# Nanobody design against an ABM domain-containing protein

The target is an ABM domain-containing protein from Pseudomonadota.

Target sequence: MAVTEIVRLRPAEGVDEETFLAASEVFEQDYVRHRQGFIRRTLLRGDDGDWAVIVDWATITDAEASMAAFPTDAASAPFKAVLDPATFEMKRYVVERIFEPS

Starting nanobody, numbered sequentially along the chain: QVQLVESGGGLVQAGGSLRLSCAASGYISRIFLTGWYRQAPGKERELVAGIVRESGRAYYADSVKGRFTISRDNAKNTVYLQMNSLKPEDTAVYYCAAQDEYNPLLDYWGQGTQVTVSS

Predicted structure:
């Protein structure tokens, strides 16, 4: 079963948007893109300094393996450095239906 | 909050076995993965083994594969590390640690238990 992770987070104090976006891009290039079962990562900017990330995975096992490795993998370090760790919140959902335009 | 309490450490001769236990209490639904880490004097702390609470999927460091087995009993909220064929280089303080389900940057740690393997 495919799964989607939805993450809420904020940049660390003093991190500007350009720095945050660059770190997110490096993280995608060096970590996320190479993970088994990775499908798509969407970075979303809110109006009030909140950000969200949506990550689609082929299986829950793939998502779990990525989550287990994330805190210690060297490729995740640049992105972790720009986050406020107290604001990070992830929830994982099983994909029940996808609706596409005709 | 999650609290972790280790037990089962001690002194054992090389070739022997020990079983470590890690009992969890508090907000145990917050636990994604529980692992054992060890730190020998003058060395950095290293992952030994980890287990995903819901699925039971296990991960091992190469240095312990085939000798150590991690398991869990979700009814007792307890994770075990069965250590067989112990060597003097396995001597360390062993820590139980858990990774948070919703924030992988948040973790919980026990106080540690000493394992000493004599030749």
């Amino acid at each position: 079963m495919a799964v989607t992770e939805i993450v809420r987070l904020r940049p660390a104090e003093g991190v500007d948007e350009e720095t945050f976006l660059a770190a997110s891009e490096v993280f995608e290039q060096d970590y996320v893109r190479h993970r088994q079962g990775f499908i798509r990562r969407t970075l979303l900017r809110g109006d009030d300094g909140d950000w969200a990330v949506i990550v689609d995975w082929a299986t829950i096992t793939d998502a779990e393996a990525s989550m287990a490795a994330f805190p210690t993998d060297a490729a995740s370090a640049p992105f972790k450095a720009v986050l406020d760790p107290a604001t990070f919140e992830m929830k994982r959902y099983v994909v029940e239906r996808i609706f596409e335009p005709s | 909050q999650v609290q972790l309490v280790e037990s089962g450490g001690g002194l054992v001769q090389a070739g022997g076995s020990l079983r470590l236990s890690c009992a969890a209490s508090g907000y145990i639904s917050r636990i994604f993965l529980t692992g054992w880490y060890r730190q020998a004097p003058g060395k950095e702390r290293e992952l030994v083994a980890g287990i995903v609470r819901e699925s039971g999927r296990a991960y091992y460091a190469d240095s312990v594969k085939g000798r150590f087995t991690i398991s869990r009993d979700n009814a007792k909220n307890t994770v075990y590390l069965q250590m067989n064929s112990l060597k003097p280089e396995d001597t360390a303080v062993y820590y139980c640690a858990a990774q948070d389900e919703y924030n992988p940057l948040l973790d919980y740690w026990g106080q540690g238990t000493q394992v000493t393997v004599s030749s």

All structures and binding effects described here come from computation, not experiment.

## CDR1 and CDR3 along the helix and strand

The first mutant changes F to I at position 32, E to P at 101 and Y to K at 102. Benchmarked against the starting design, our initial reference, it ranks lower for predicted binding. In CDR1, the binder's F32 rests on target helix residues E64, M67 and A68, whereas the smaller I32 only grazes M67. In CDR3, P101 has little contact, and K102 keeps the main-chain hydrogen bond to target M90. Losing the aromatic ring at 32 may be costly, but the three changes cannot be separated.

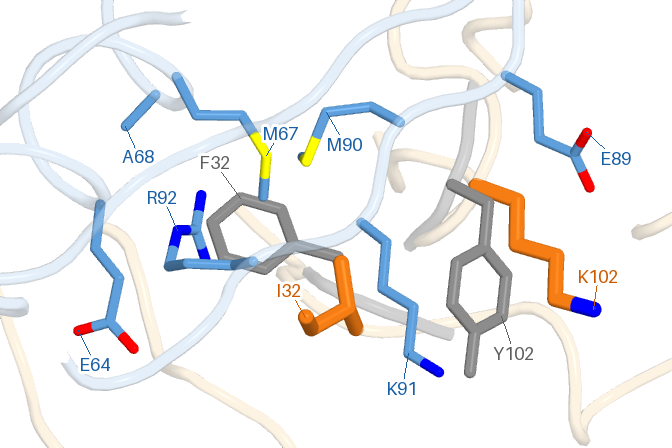
Y to K at 102 and F to I at 32 near target E64, M67, A68 and M90, with old side chains gray, new ones orange and target residues blue. Each close-up shows one of several predicted models, with close polar atoms joined by dashes; the text goes by what most predictions agree on, which may be fewer bonds.

With S to F at position 29, L to M at 33 and Y to F at 102, the binder is predicted to bind better, and this mutant becomes the reference. Position 29 has no steady target contact either way, and F102 keeps the bond to target M90. The longer, flexible M33 lies against target E64 and A68, where leucine only skimmed A68, and may supply the gain. Binder framework residues Y37 and R45 also engage the target, although they did so in the weaker first mutant too.

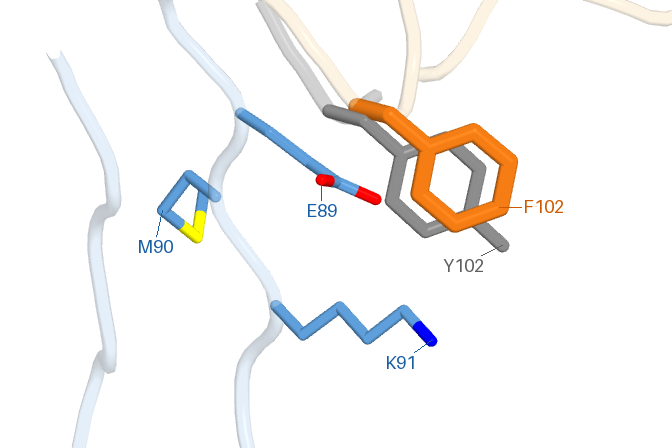
Y to F at 102 beside target E89, M90 and K91.

## CDR2 and the tip of CDR3

Applied to the reference, R to Q at position 57 strongly disfavors binding in the prediction. In CDR2, R57 forms a salt bridge with target E64. Glutamine, shorter and uncharged, finds no lasting partner. The binder shifts, and its M33, Y37 and R45 lose contacts, suggesting that the charge pair helps position the whole interface.

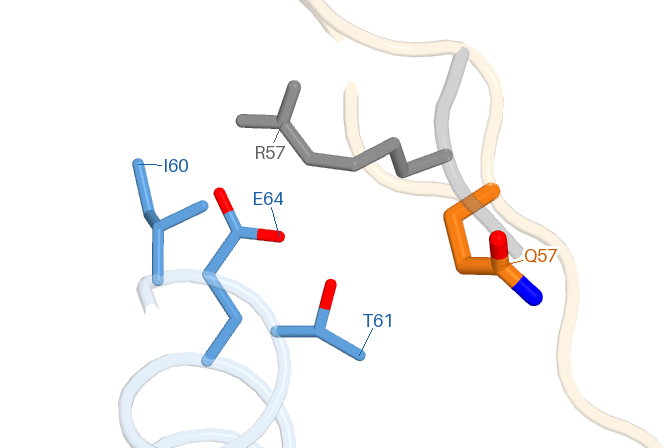
R to Q at 57 near target I60, T61 and E64.

Versus the reference, the mutant with M to L at position 33, Y to K at 59 and L to Y at 105 is predicted to be a much weaker binder. The binder's Y59 covers target T61, E64 and A65 and hydrogen-bonds to E64, while K59 only brushes A68. L33 also withdraws from target E64, and the pose moves. Y105 keeps leucine's contacts and adds target P85, so the losses along the helix are the likelier cause.

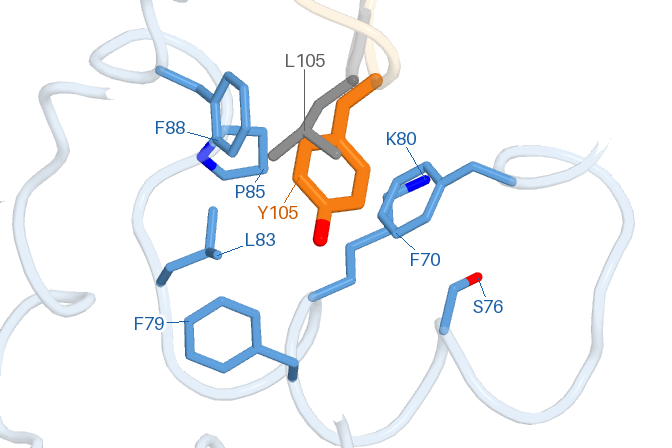
L to Y at 105 among target F70, K80, L83, P85 and F88.

The next mutant changes F to Y at position 102, P to L at 104 and L to D at 105, and ranks far below the reference for predicted binding. The binder's L105 sits among target F70, L83, F88 and K80. Charged aspartate suits this largely nonpolar patch poorly and leaves it, despite the nearby lysine. L104 trades target M90 for F70, and Y102 loses the main-chain bond to M90. Replacing proline may also loosen the loop.

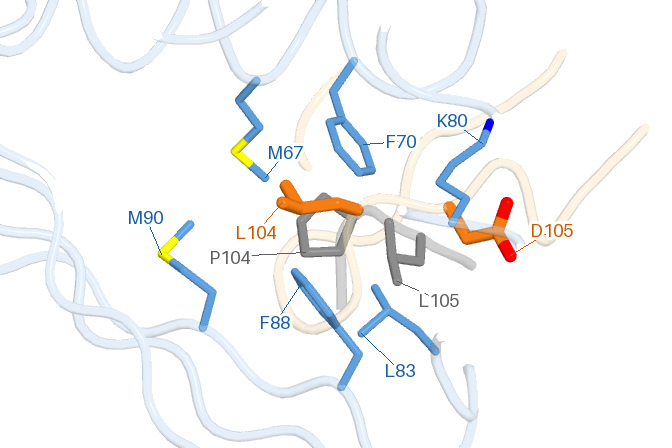
P to L at 104 and L to D at 105 near target M67, F70, F88 and M90.

With Y to R at position 59, E to L at 101 and F to L at 102, the binder is expected to bind far worse. No reliable pose emerges, so there are no new contacts to interpret. The changes affect both the binder's grip on target E64 and the residue that pairs with target M90.

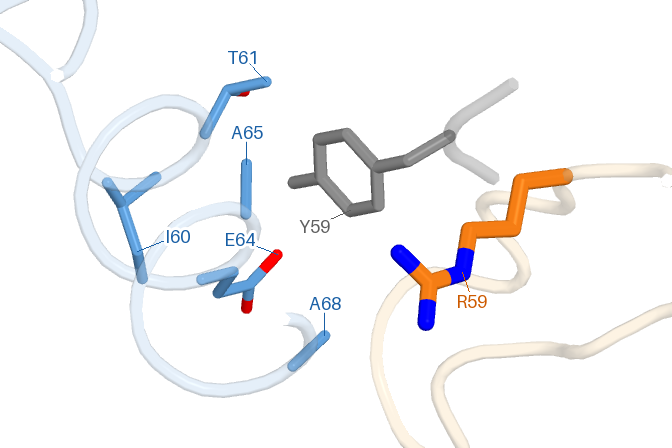
Y to R at 59 near target T61, E64, A65 and A68.

Applied together, Q to M at position 99, E to Q at 101, L to V at 105 and L to T at 106 favor predicted binding, and all four enter the reference. M99 gives up glutamine's hydrogen bond to the backbone of target M67 but still lies against M67 and P71, nonpolar neighbors that suit methionine. V105 exchanges target L83 for P85 while keeping F70, K80 and F88. Positions 101 and 106 remain peripheral, and binder M33 now reaches target M67. Better nonpolar fit is a plausible explanation, though no single change can be credited.

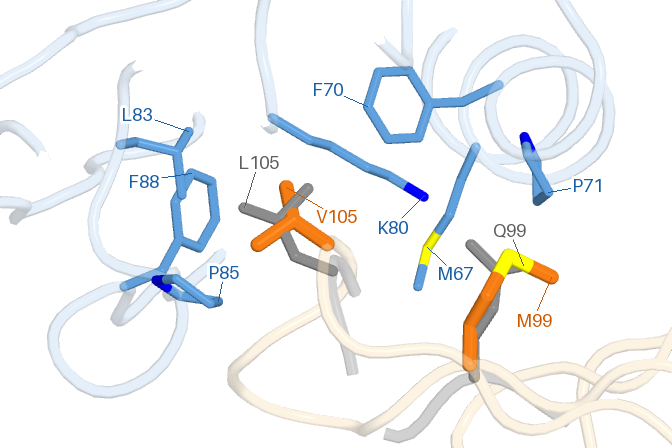
L to V at 105 and Q to M at 99 near target M67, F70, P71, P85 and F88.

## Around target E64 and P85

Versus this reference, the mutant with Y to F at position 59 is probably the weaker binder, as modelled. The ring still covers target T61, E64 and A65, but without its hydroxyl it cannot hydrogen-bond to E64. Binder framework residues L47 and W109 also lose contacts. The comparison suggests that the hydroxyl contributes beyond the ring's packing.

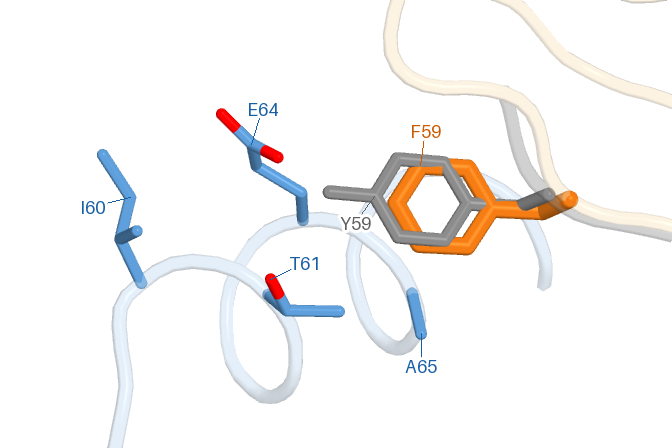
Y to F at 59 beside target T61, E64 and A65.

Benchmarked against the reference, the mutant with only Y to R at position 59 ranks lower for predicted binding. Arginine forms a salt bridge with target E64 but leaves T61, and binder M33, Y37 and L47 each lose some packing. A complementary charge apparently does not replace tyrosine's flat ring and hydroxyl.

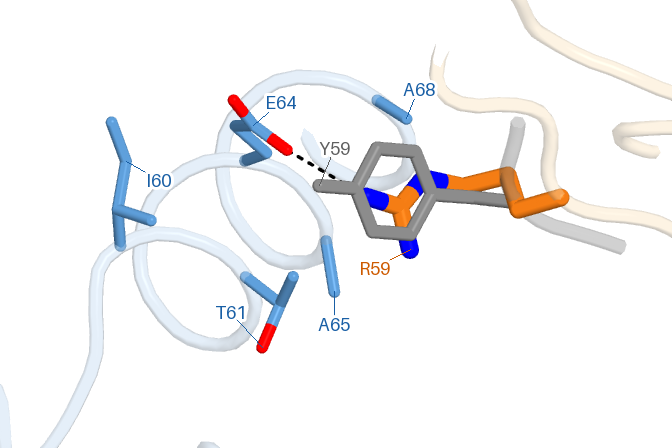
Y to R at 59 beside target T61, E64, A65 and A68.

With N to M at position 103, the binder is predicted to bind worse. In CDR3, N103 hydrogen-bonds to the backbone of target P85 and F88 and rests against F88. Methionine has no amide to offer these backbone groups and touches only target A86. This site seems to call for a short polar side chain.

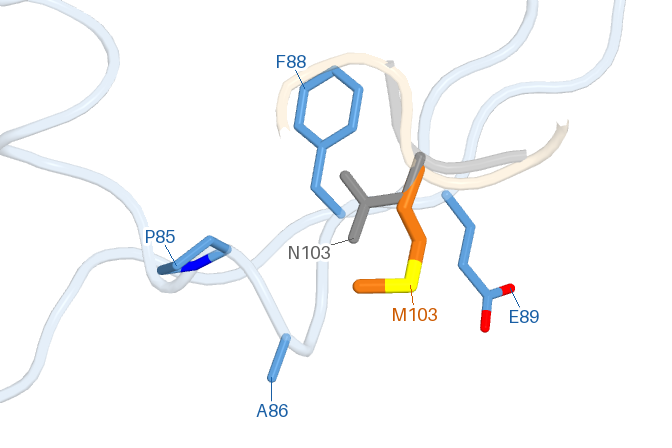
N to M at 103 near target P85, A86 and F88.

Applied to the reference, Y to K at position 59 strongly disfavors predicted binding. The complex has no dependable pose, so the contacts cannot say why. Lysine could in principle pair with target E64, but it lacks a flat surface to lay on the helix. This change alone could account for the poor showing of the earlier mutant containing K59.

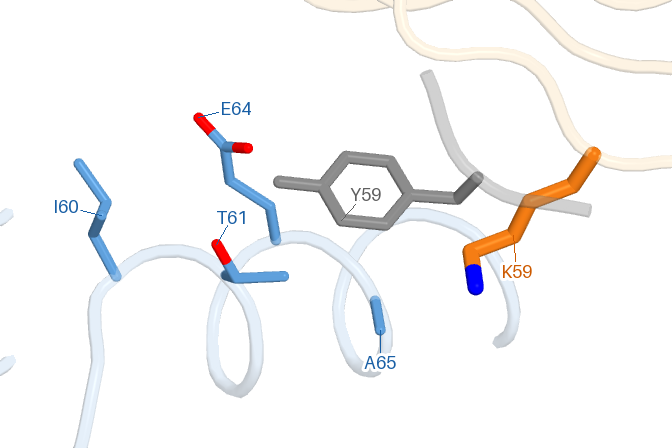
Y to K at 59 near target T61, E64 and A65.

Versus the reference, the mutant with V to I at position 52, Y to F at 59 and D to E at 107 is expected to be a far weaker binder. I52 loses valine's contact with target E64, and F59 merely grazes target A68. In CDR3, D107 forms a salt bridge with target K80, which E107 does not make here. The drop exceeds that for F59 alone, perhaps because two adjacent supports at target E64 are disturbed together.

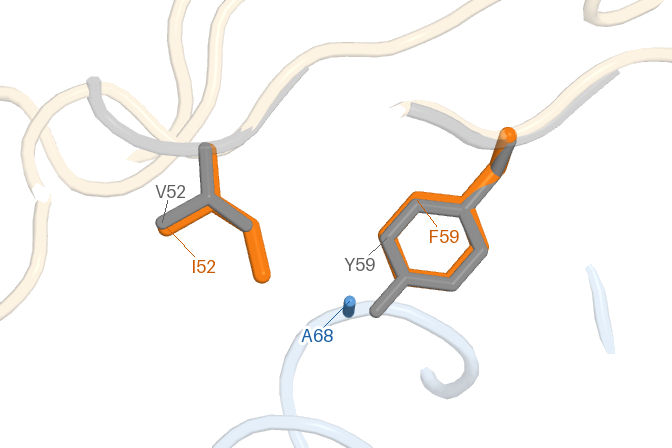
Y to F at 59 and V to I at 52 near target A68, with the old binder laid onto the new pose.

## The CDR3 flanks and the helix face

Another mutant changes M to E at position 99, F to Y at 102, V to L at 105 and D to E at 107. It ranks far below the reference for predicted binding. E99 still touches target M67 and P71, but puts a charge against nonpolar groups, which is probably unfavorable. Y102 loses contact with target K91, and E107 again misses target K80. L105 adds target L83, while binder M33 comes away from the helix.

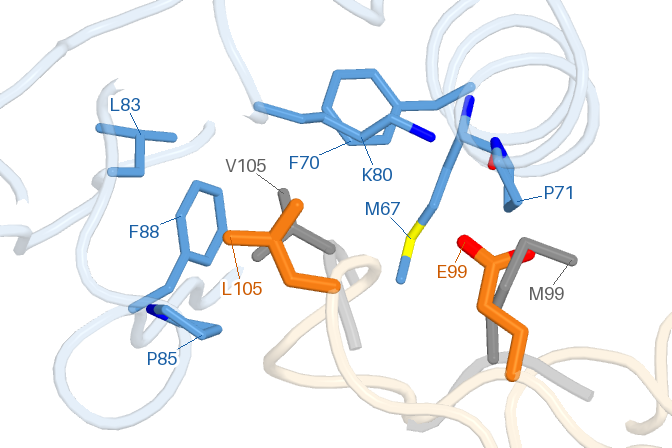
V to L at 105 and M to E at 99 near target M67, F70, P71, L83 and F88.

With R to Q at position 57, Y to T at 59 and P to F at 104, the binder is predicted to bind much worse, and no credible pose is found. The changes remove both side chains that make polar bonds to target E64, along with the compact proline nestled against target M67, F88 and M90. Q57 was already damaging by itself, so this says little about F104.

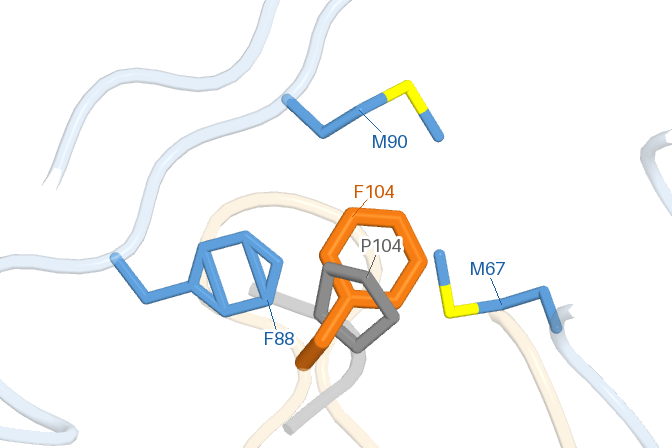
P to F at 104 near target M67, F88 and M90.

Applied alone, D to E at position 107 favors predicted binding and is carried into the reference. Glutamate keeps the salt bridge to target K80, and its extra methylene appears to let it rest on target P71 as well. Binder L47 gains a backbone hydrogen bond to target T72, while binder W109 loses contact with that residue. Both earlier mutants containing E107 lacked the salt bridge, so its value evidently depends on the changes that accompany it.

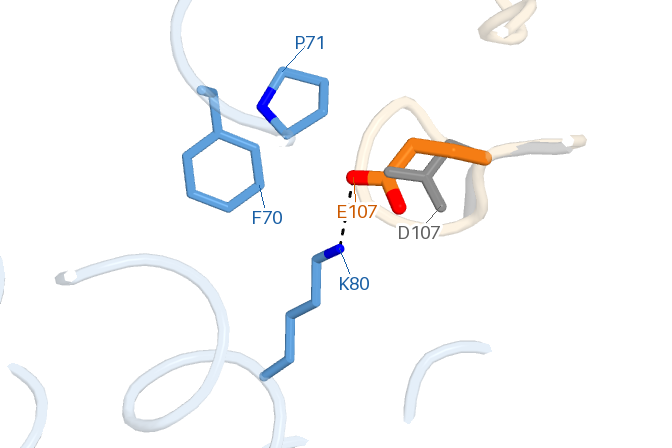
D to E at 107 beside target F70, P71 and K80.

Versus the updated reference, the mutant with M to F at position 33, F to Y at 102 and T to K at 106 is probably the weaker binder in the model. M33 spans target E64, M67 and A68, whereas the rigid F33 reaches only A68. Y102 retains the main-chain bond but loses target K91, and K106 has no stable contact. Binder L47 also loses its hold on target A69 and T72. A poorer fit at 33 is one possible cause.

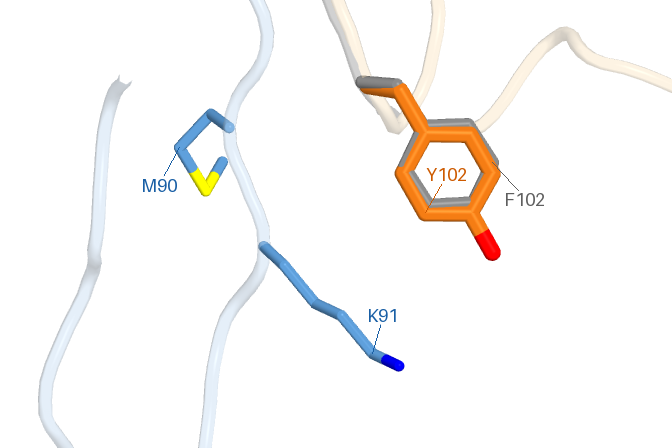
F to Y at 102 beside target M90 and K91.

A further mutant changes F to W at position 32, V to N at 52, R to Y at 57 and Y to N at 59. Benchmarked against the reference, it ranks far lower for predicted binding and yields no trustworthy pose. The changes replace the CDR2 cluster around target E64 and enlarge the ring beside target M67, but their separate effects are unknown.

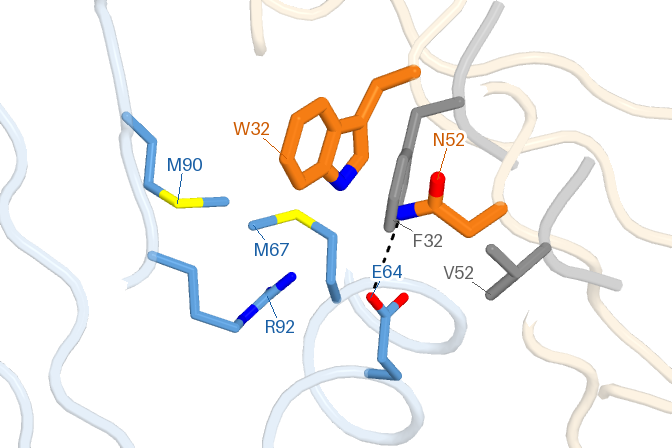
F to W at 32 and V to N at 52 near target E64, M67, M90 and R92.

With M to I at position 99, T to Y at 106 and E to W at 107, the binder is expected to bind far worse. I99 keeps methionine's partners, Y106 settles against target P85, and W107 covers target F70, P71 and K80. The salt bridge to K80 disappears, however, and binder M33, L47 and V105 each lose a contact. Added aromatic surface and a new backbone bond from V105 to target K80 apparently fail to compensate.

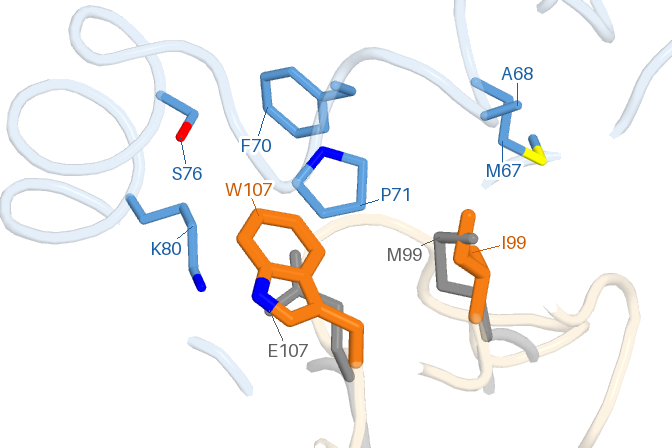
E to W at 107 and M to I at 99 near target M67, F70, P71 and K80.

Applied to the reference, N to G at position 103 disfavors predicted binding. Glycine loses the hydrogen bond to target P85 and scarcely reaches F88. Its neighbors suffer too: F102 loses its bond to target M90, and P104 leaves target M67. Together with the methionine mutant, this suggests that asparagine's amide helps hold the CDR3 tip in place.

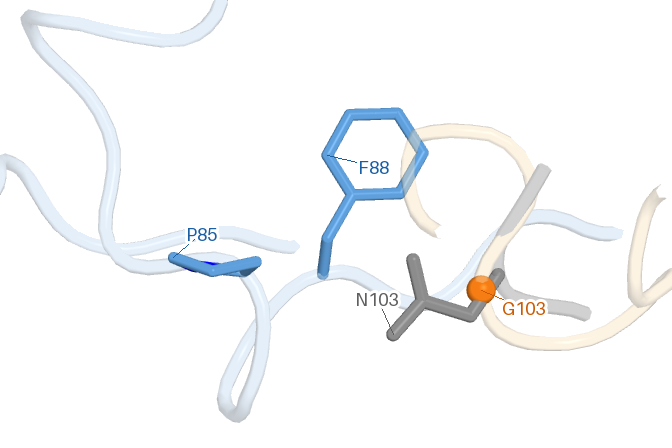
N to G at 103 near target P85 and F88.

## What the target wants

The best design is the reference established by D to E at position 107. Relative to the start, it carries F29, M33, M99, Q101, F102, V105, T106 and E107. Its predicted binding is far better, and its interface is modelled with confidence.

Final sequence: QVQLVESGGGLVQAGGSLRLSCAASGYIFRIFMTGWYRQAPGKERELVAGIVRESGRAYYADSVKGRFTISRDNAKNTVYLQMNSLKPEDTAVYYCAAMDQFNPVTEYWGQGTQVTVSS

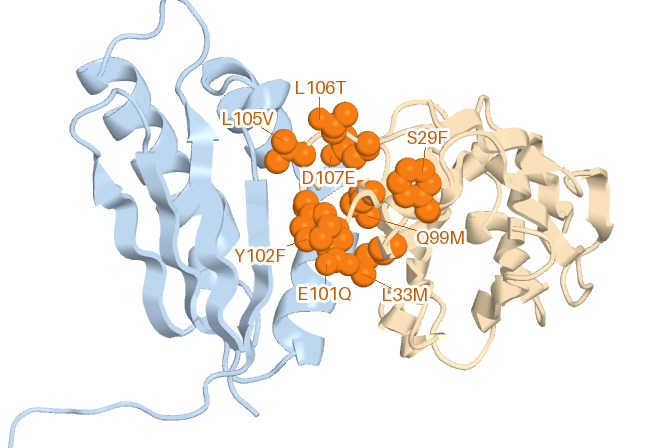
The whole final complex, with the target pale blue, the binder pale orange and side chains that differ from the start as orange spheres.

The predictions favor a nonpolar center held by specific polar bonds. At target E64, they favor the binder's positively charged R57 and its Y59, with both ring and hydroxyl. At target K80, they favor an acid at binder position 107, preferably glutamate. Near target P85 and F88, they favor the short amide of binder N103, beside the main-chain bond from F102 to target M90.

Between these anchors, binder F32, M33, M99, P104 and V105 cover the surface around target M67, A68, F70, P71 and F88, while framework Y37, R45, L47 and W109 support the stretch from target A68 to T72. Nonpolar side chains, mostly of modest size, seem to suit the center, although these preferences come from combined changes.

The clearest things to avoid are removing the charge at 57, replacing tyrosine at 59 (above all with lysine) and losing the amide at 103. With less certainty, the predictions also disfavor acids at 99 or 105 and a bulky aromatic in place of the acid at 107.